# Reading an antibody interface with a bacterial ABM domain protein

The target, a bacterial ABM domain-containing protein: MTSALIARYHVVPGNAARVEDALRAMAERVKADEPACLIYNANVDPDNENLYCLYEVYTDEDAVAAHRETPHFKEFIESIIVPVLEKRERELYRQVIG

The starting antibody Fv: VH: QVQLQQSGPRLVRPSQTLSLTCAISGDSSPNTVPHESWIRQSPSRGLEWLGRTFANPPGLNDYAVSVKSRITVNPDTSRNQFTLQLNSVTPEDTALYYCARRIFDLESDIIEKKEYWGQGTLVTVSS VL: QSALTQPASVSGSPGQSITISCTGTSSDIGKYYIENWYQQHPDKAPKVLLYEVSRRASGVSSRFSGSKSGNTASLTISGLQAEDQADYHCSSDAEDHGVVFGGGTKLTVL

In silico complex, binder last:
Amino acid sequence: MTSALIARYHVVPGNAARVEDALRAMAERVKADEPACLIYNANVDPDNENLYCLYEVYTDEDAVAAHRETPHFKEFIESIIVPVLEKRERELYRQVIG
Amino acid sequence: QVQLQQSGPRLVRPSQTLSLTCAISGDSSPNTVPHESWIRQSPSRGLEWLGRTFANPPGLNDYAVSVKSRITVNPDTSRNQFTLQLNSVTPEDTALYYCARRIFDLESDIIEKKEYWGQGTLVTVSS
Amino acid sequence: QSALTQPASVSGSPGQSITISCTGTSSDIGKYYIENWYQQHPDKAPKVLLYEVSRRASGVSSRFSGSKSGNTASLTISGLQAEDQADYHCSSDAEDHGVVFGGGTKLTVL
């Protein structure tokens, strides 16, 4: 079943540029190495420069799980972004219209 | 409770390689992200961060500019430890060396951060 | 010399509040900071007090608080106690310089 993932990264103030640069590199690797990731969009809240929203679509829930085990997830998300987050929220949805 | 136990020589001759090991015990949390660092301290320079490595993937490292040509920090997850190698030491490298492990707990939405330090190893560089 | 400047020493009496400053240089490339604070008793490893300017580490008393204005971070200790006598260090994780520590501040409780 096609899955949609919404993630919200609450960035420690002053670190948005570092997060955005890492997300740009992450997105390149997702597009190159994860064919089961159909959409990978990073968005910033227009009223809060430190709040990023990731909209991600995968072919199934197994692809979502595999995404977290990739070398680029560990490099960019875990090693660079997580240390400068206050909070990380995630919501998983089944795609019914797409 | 996480504990860090340091080992290595206390006396190193100039031009040699300083090698220290930090053994980790008590860390069993499954949903965490660890960062492993080395820091040194001397009366004249205070605390100096030397570098860090990430256990996954191996080889992702970040080093202080002042030492990056001489330093290697290596994870060894199979032995639950990490190491410091500092090449071509001089008397200016005499210091109290600490290892540290910072853990980011991802179990809840709030990123919980915990940091553990080893006991320190005083290393003297002299002939 | 450290890129983060702290006073060499401060002193206070039991029950008082004291503040320790940590001032960084501003530059186009150095404005991305994570400000942490550490306490170090003699012959002990540093212990983290605050992350991210003001977030207390687990088990740290609410007597310890932090703030930042411009390039200066501040650690405030209220209700000063004898066991607060220690060295205090700030640190920052700058994008292009890695992690740096301040020179340290010796707090004496009189």

Antibody residues carry HC (heavy chain) or LC (light chain) and are numbered sequentially along each chain, while residues without a prefix belong to the target. Every structure and every effect on binding described here came from computation, not experiment.

The site spanned helix, loop and strand. CDR-H1 and CDR-H2 lay against a helix bearing Lys74, Glu75, Glu78 and Ser79. CDR-H3 covered Val82 and Pro83, then ran alongside a strand, forming backbone hydrogen bonds with Glu86 and Arg88. The light chain met a loop at Val12 and a helix at Arg18.

Each variant was compared with the reference, meaning the best design up to that point, initially the starting Fv.

## 1. HC Phe54→His

HC Phe54, in CDR-H2, rested against Ser79 on the target helix. With histidine swapped in, the antibody ended up a weaker predicted binder, and the change was dropped. The variant could not be placed reliably on the target, so its contacts were unknown. A smaller, more polar ring may have covered the helix less well.

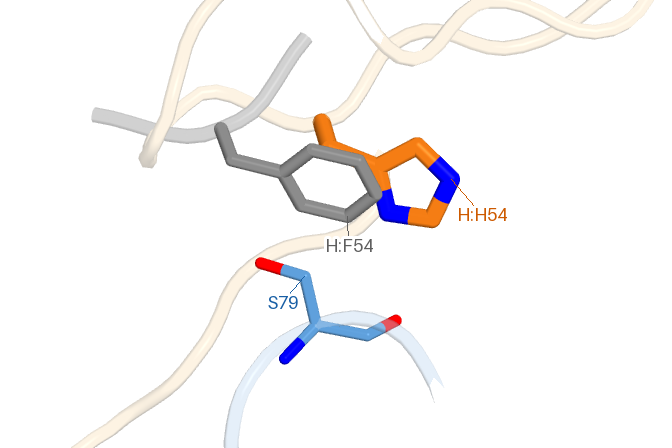
HC Phe54→His beside Ser79, with the old side chain in gray, the new one in orange and the target in blue. Each close-up shows one of several predicted models, with close polar atoms joined by dashes; some don't hold up in repeat predictions, and the text doesn't count them.

## 2. LC Tyr33→Leu

LC Tyr33, in CDR-L1, only grazed Pro13. For the leucine variant, binding was expected to be weaker than the reference's, so tyrosine stayed. No trustworthy model of the complex emerged. Aromatic rings often stack well against proline, and leucine may have lacked the flat face this loop needed.

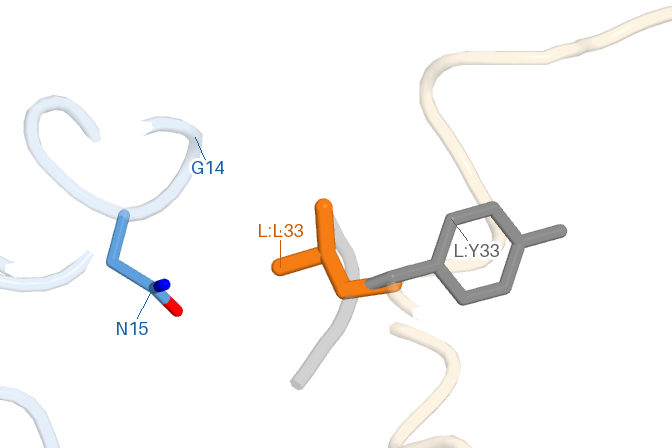
LC Tyr33→Leu, overlaid on the earlier design's pose, with target Gly14 and Asn15.

## 3. HC Val33→Gly

HC Val33, in CDR-H1, leaned on Glu78. The computed effect of glycine on binding was negative, and valine was retained. The bound arrangement was uncertain, but removing the side chain plausibly cost packing against the helix and made the antibody loop floppier.

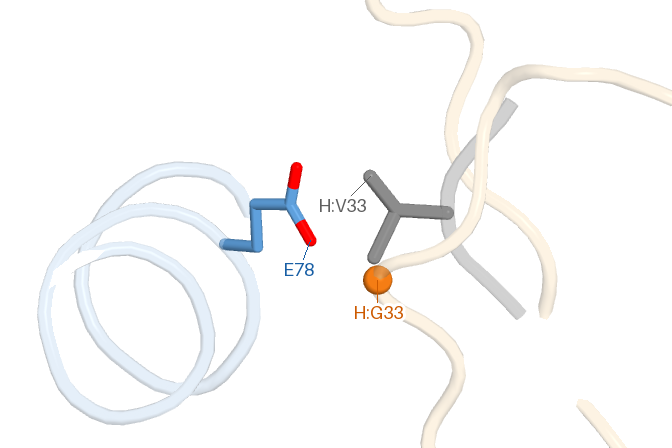
HC Val33→Gly with target Glu78.

## 4. HC Pro57→Ser

HC Pro57, in CDR-H2, sat against Glu75. Serine here was predicted to be favorable for binding, and this variant became the reference.

The serine only brushed Lys74 and Glu75, but neighboring HC Asn56 exchanged its contact with Lys74 for a hydrogen bond to Glu78. Farther away, Arg18 lost its salt bridge to LC Asp93 and met LC Glu95 instead. A small residue free of proline's backbone constraint may have let CDR-H2 settle better along the helix.

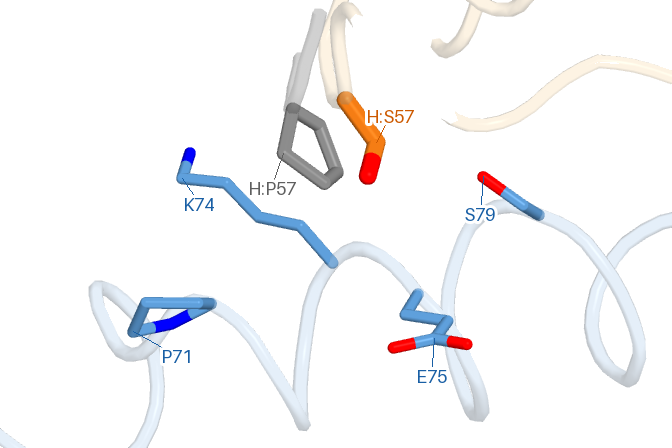
HC Pro57→Ser with target Pro71, Lys74, Glu75 and Ser79.

## 5. HC Leu60→Ile

HC Leu60, also in CDR-H2, touched Glu75. Swapping in isoleucine left predicted binding about the same, and the reference stood. Isoleucine kept the Glu75 contact, suggesting that the branching of this side chain mattered little.

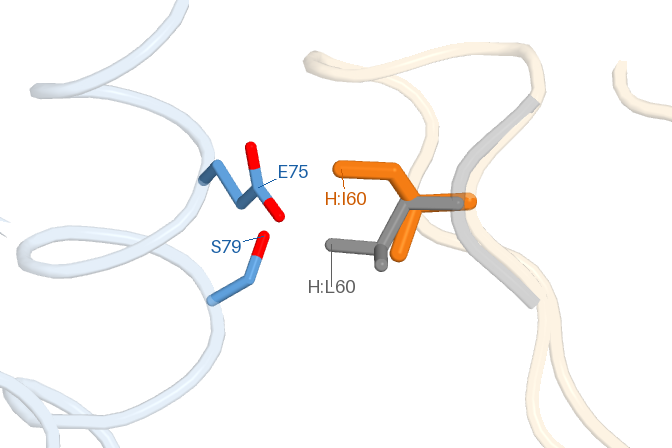
HC Leu60→Ile with target Glu75 and Ser79.

## 6. HC Phe54→Leu

This change replaced the HC Phe54 ring, which lay over Ser79, with an aliphatic side chain. The variant was expected to bind more weakly than the reference and was set aside.

Leucine lost Ser79 and only skimmed Lys74. LC Glu52 also ceased to sit near the like-charged Glu86, without rescuing the result. Since both histidine and leucine fell short, the position probably needed a large hydrophobic ring.

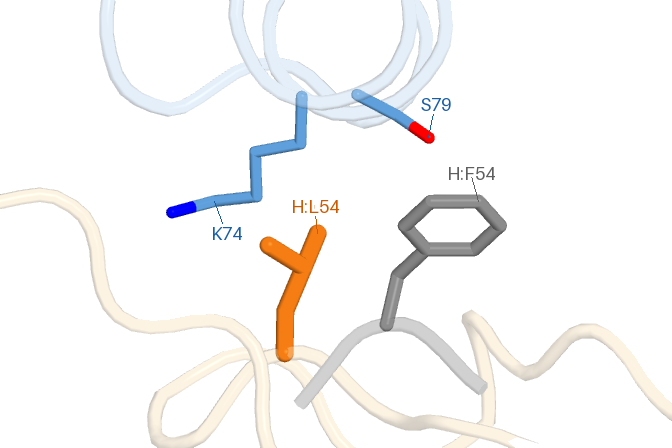
HC Phe54→Leu with target Lys74 and Ser79.

## 7. HC Leu60→Gln

Here a polar amide replaced HC Leu60 next to Glu75. The modelled effect on binding was neutral, so leucine remained. Glutamine still met Glu75, and HC Ser57 gained a contact with Lys74. Together with the isoleucine result, this suggested a tolerant position where hydrophobicity was optional.

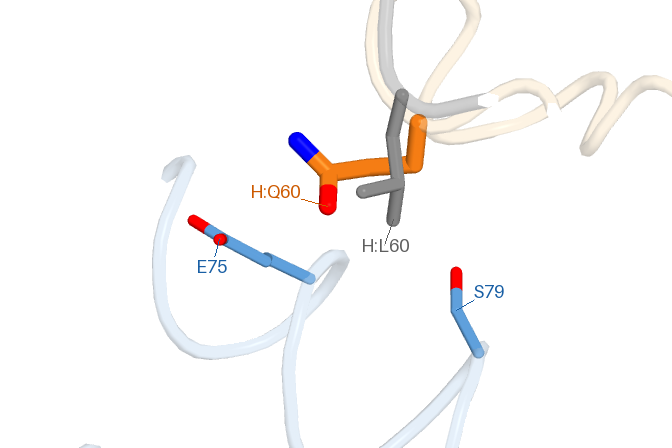
HC Leu60→Gln with target Glu75 and Ser79.

## 8. HC His35→Ala

HC His35, in CDR-H1, contacted Ser79 and Pro83. Trimming it to alanine was computed to be neutral for binding, and the change was not kept.

Alanine made no lasting contact with the target, while HC Ser57 gained hydrogen bonds to Ser79 and the Lys74 backbone. Those bonds may have offset the loss, or the histidine may have contributed little to begin with.

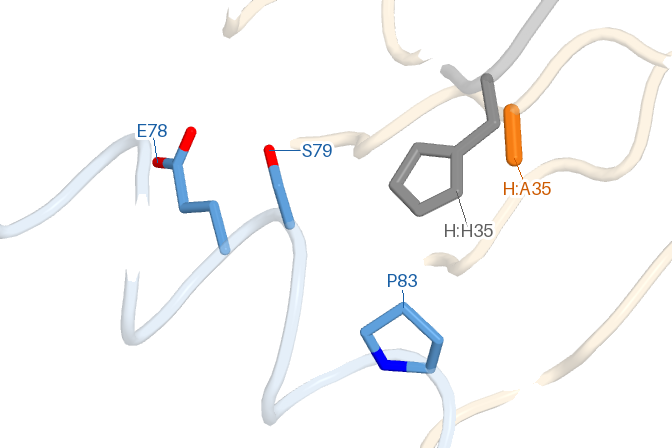
HC His35→Ala with target Glu78, Ser79 and Pro83.

## 9. LC Glu35→Val

LC Glu35, in CDR-L1, had no consistent contact with the target. With valine swapped in, the antibody ended up a far stronger predicted binder and became the new reference.

Valine did not engage the target either, but its neighbors did. LC Tyr32 came against Arg18, LC Tyr33 settled onto Pro13, and LC Asp93 regained its salt bridge to Arg18 as LC Glu95 let go. The benefit was probably indirect: a compact hydrophobic residue may have supported the loop better than a carboxylate, which is costly to shield from water.

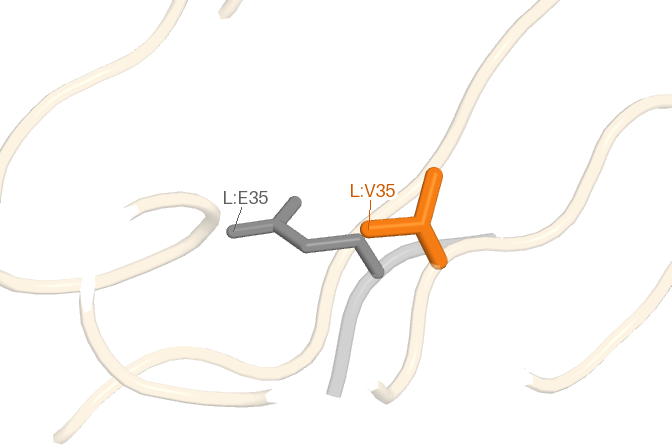
LC Glu35→Val, with no target residue near enough to be drawn.

## 10. LC Glu52→Arg

LC Glu52, in CDR-L2, lay against Val12. For the arginine variant, expected binding was weaker than the reference's, and glutamate stayed.

Arginine gave up Val12 and hydrogen-bonded to the Leu85 backbone, while HC Lys113 lost its hydrogen bond to the Pro83 backbone. A positive charge might seem suited to a surface bearing Glu86, but the glutamate may have been helping to position the antibody's own lysine.

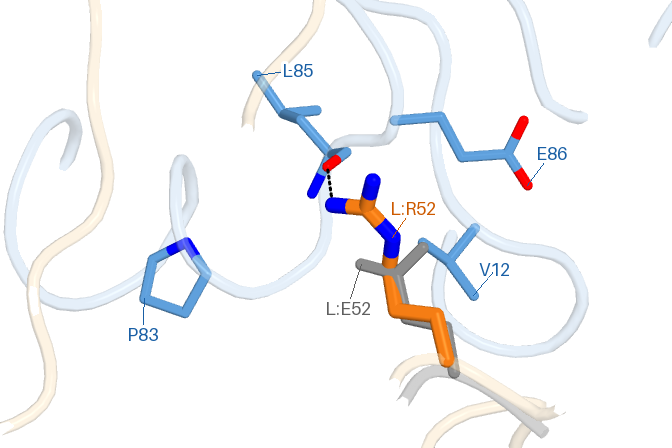
LC Glu52→Arg with target Val12, Pro83, Leu85 and Glu86.

## 11. HC Arg102→Met

HC Arg102, near the base of CDR-H3, made no persistent contact with the target. The predicted effect of methionine on binding was positive, and the change was carried into the reference.

Methionine also lacked a stable target partner, and the contacts did not explain the gain. Possibly an uncharged chain of similar length fitted better beneath CDR-H3.

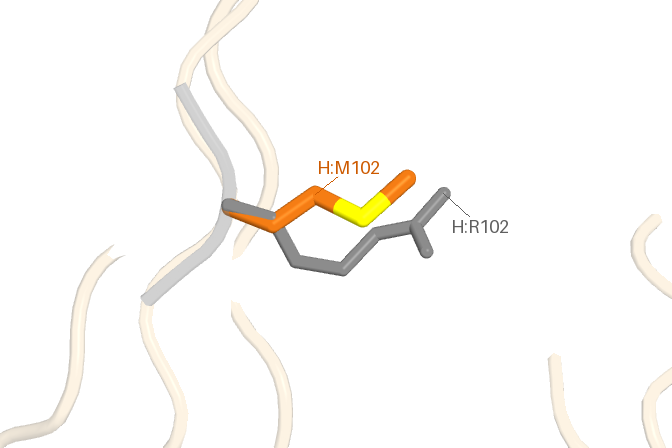
HC Arg102→Met, with no target residue within drawing range.

## 12. HC Ser57→Pro

HC Ser57 now rested on Glu75, and this change restored the starting residue. It was modelled as unfavorable for binding, so serine stayed.

Proline touched Lys74 as well as Glu75, a reminder that broader contact need not mean a better design. The result agreed with variant 4 and again suggested that proline's rigid backbone suited this turn poorly.

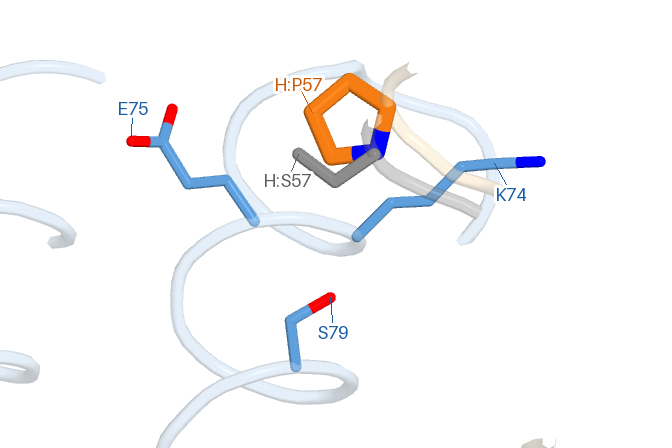
HC Ser57→Pro with target Lys74, Glu75 and Ser79.

## 13. HC Ser57→Asn

The same HC Ser57, beside Glu75, was exchanged for a larger polar residue. With asparagine in place, the antibody ended up a weaker predicted binder, and the reference held.

Asparagine kept the Glu75 contact, so the contacts offered no explanation. Removing proline was evidently not the whole story, and serine's small size or its hydroxyl probably mattered too.

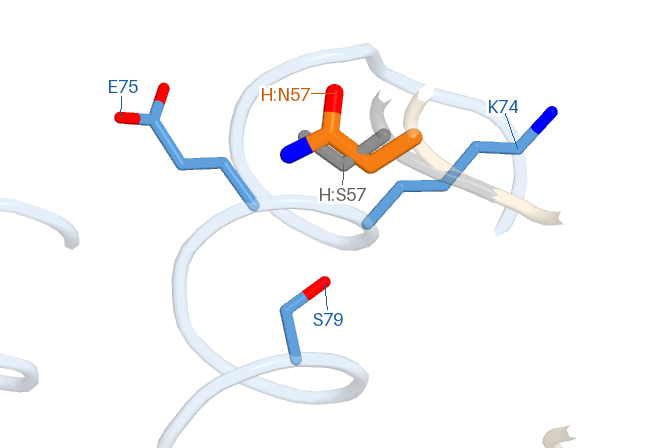
HC Ser57→Asn with target Lys74, Glu75 and Ser79.

## 14. LC Glu52→Leu

In this reference, LC Glu52 touched Val12 and sat near the negative charge of Glu86. The leucine variant was expected to bind more weakly and was not adopted.

Leucine preserved the Val12 contact and removed the like-charge pairing, but the interface shifted. HC Ile111 traded packing against Glu86 for Val82, LC Ile34 moved from Val12 to Val84, and HC Leu60 met Glu75. As with arginine, losing the glutamate seemed to disturb its surroundings enough to outweigh any relief from repulsion.

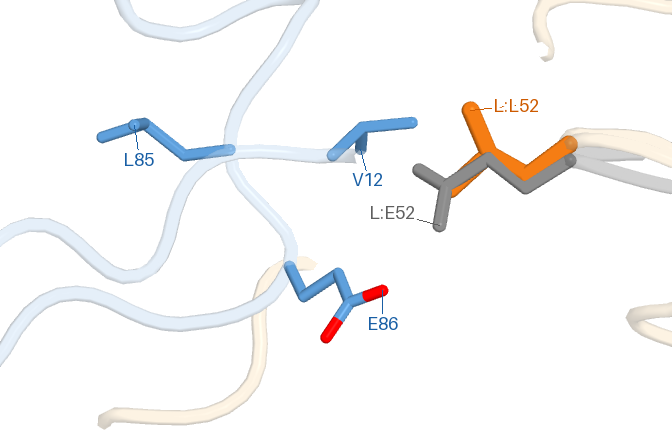
LC Glu52→Leu with target Val12, Leu85 and Glu86.

## 15. LC Tyr33→Val

LC Tyr33 was by now seated against Pro13. The computed effect of valine on binding was strongly negative, and tyrosine was kept. Valine still reached Pro13, so simply touching it was not enough. A short, branched side chain probably could not replace the broad surface of the ring.

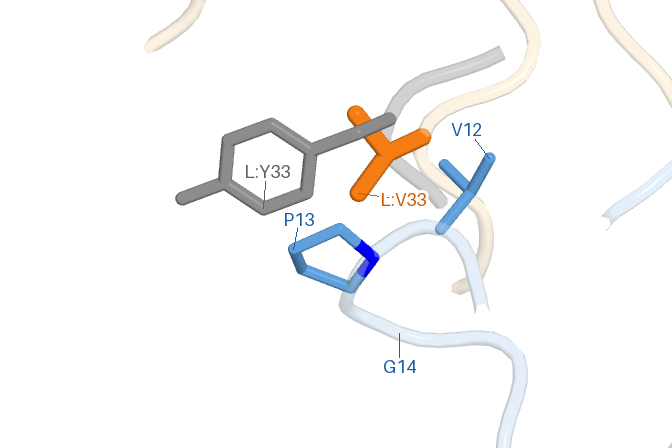
LC Tyr33→Val with target Val12, Pro13 and Gly14.

## 16. LC Tyr33→Ile

Isoleucine, one carbon larger than valine, next replaced LC Tyr33 at its Pro13 contact. The change was predicted to be highly unfavorable for binding and was discarded.

Isoleucine met Val12 instead of Pro13, LC Ile34 lost Val12, and LC Glu52 no longer lay near Glu86. New contacts of HC His35 with Ser79, HC Ser57 with Lys74 and HC Leu60 with Glu75 did not compensate. With leucine, valine and isoleucine all falling short, tyrosine's ring, and perhaps its hydroxyl, appeared to be what counted.

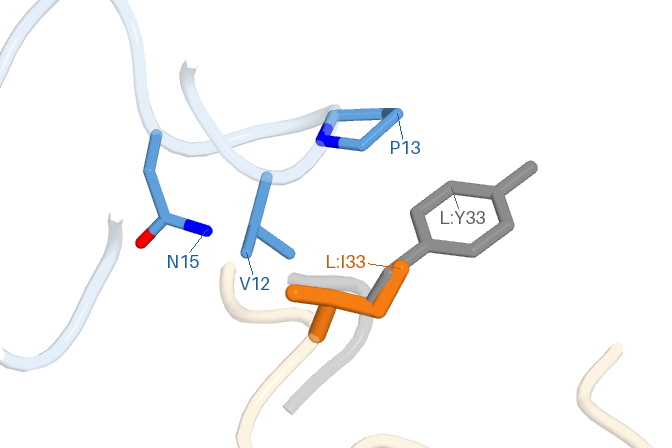
LC Tyr33→Ile with target Val12, Pro13 and Asn15.

## The resulting design and what the target wanted

The best design combined HC Pro57→Ser + LC Glu35→Val + HC Arg102→Met. Its predicted binding was far better than the starting Fv's, and its interface was modelled with confidence.

Its sequence: VH: QVQLQQSGPRLVRPSQTLSLTCAISGDSSPNTVPHESWIRQSPSRGLEWLGRTFANSPGLNDYAVSVKSRITVNPDTSRNQFTLQLNSVTPEDTALYYCARMIFDLESDIIEKKEYWGQGTLVTVSS VL: QSALTQPASVSGSPGQSITISCTGTSSDIGKYYIVNWYQQHPDKAPKVLLYEVSRRASGVSSRFSGSKSGNTASLTISGLQAEDQADYHCSSDAEDHGVVFGGGTKLTVL

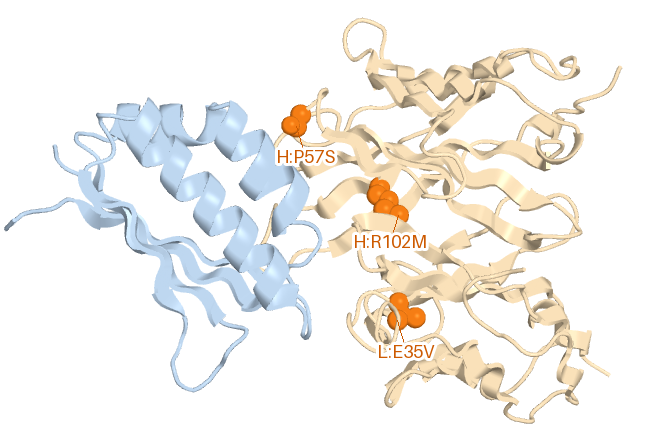
The whole final complex, with the target in pale blue, the antibody in pale orange and the side chains that differ from the start as orange spheres.

In the final model, CDR-H3 paired with the target strand through backbone hydrogen bonds from HC Asp109 to Arg88 and from HC Ile111 to Glu86, while HC Phe104 covered Val82 and Pro83. LC Tyr32 and LC Asp93 held Arg18 by packing and a salt bridge. None of these positions was varied, so their side-chain preferences remained untested.

Along the helix, the predictions favored a hydrophobic ring at HC Phe54 over Ser79, a packing side chain at HC Val33 against Glu78 and Val82, and the small HC Ser57 beside Glu75. On the light chain, they favored aromatic LC Tyr33 against Pro13 and acidic LC Glu52 beside Val12, despite nearby Glu86. Behind the contact surface, they preferred hydrophobic LC Val35 and HC Met102 to the charged originals. HC His35 and HC Leu60 tolerated the replacements tried.

The predictions argued most strongly against an aliphatic residue in place of LC Tyr33. They also disfavored histidine or leucine for HC Phe54, glycine for HC Val33, proline or asparagine for HC Ser57, and arginine or leucine for LC Glu52.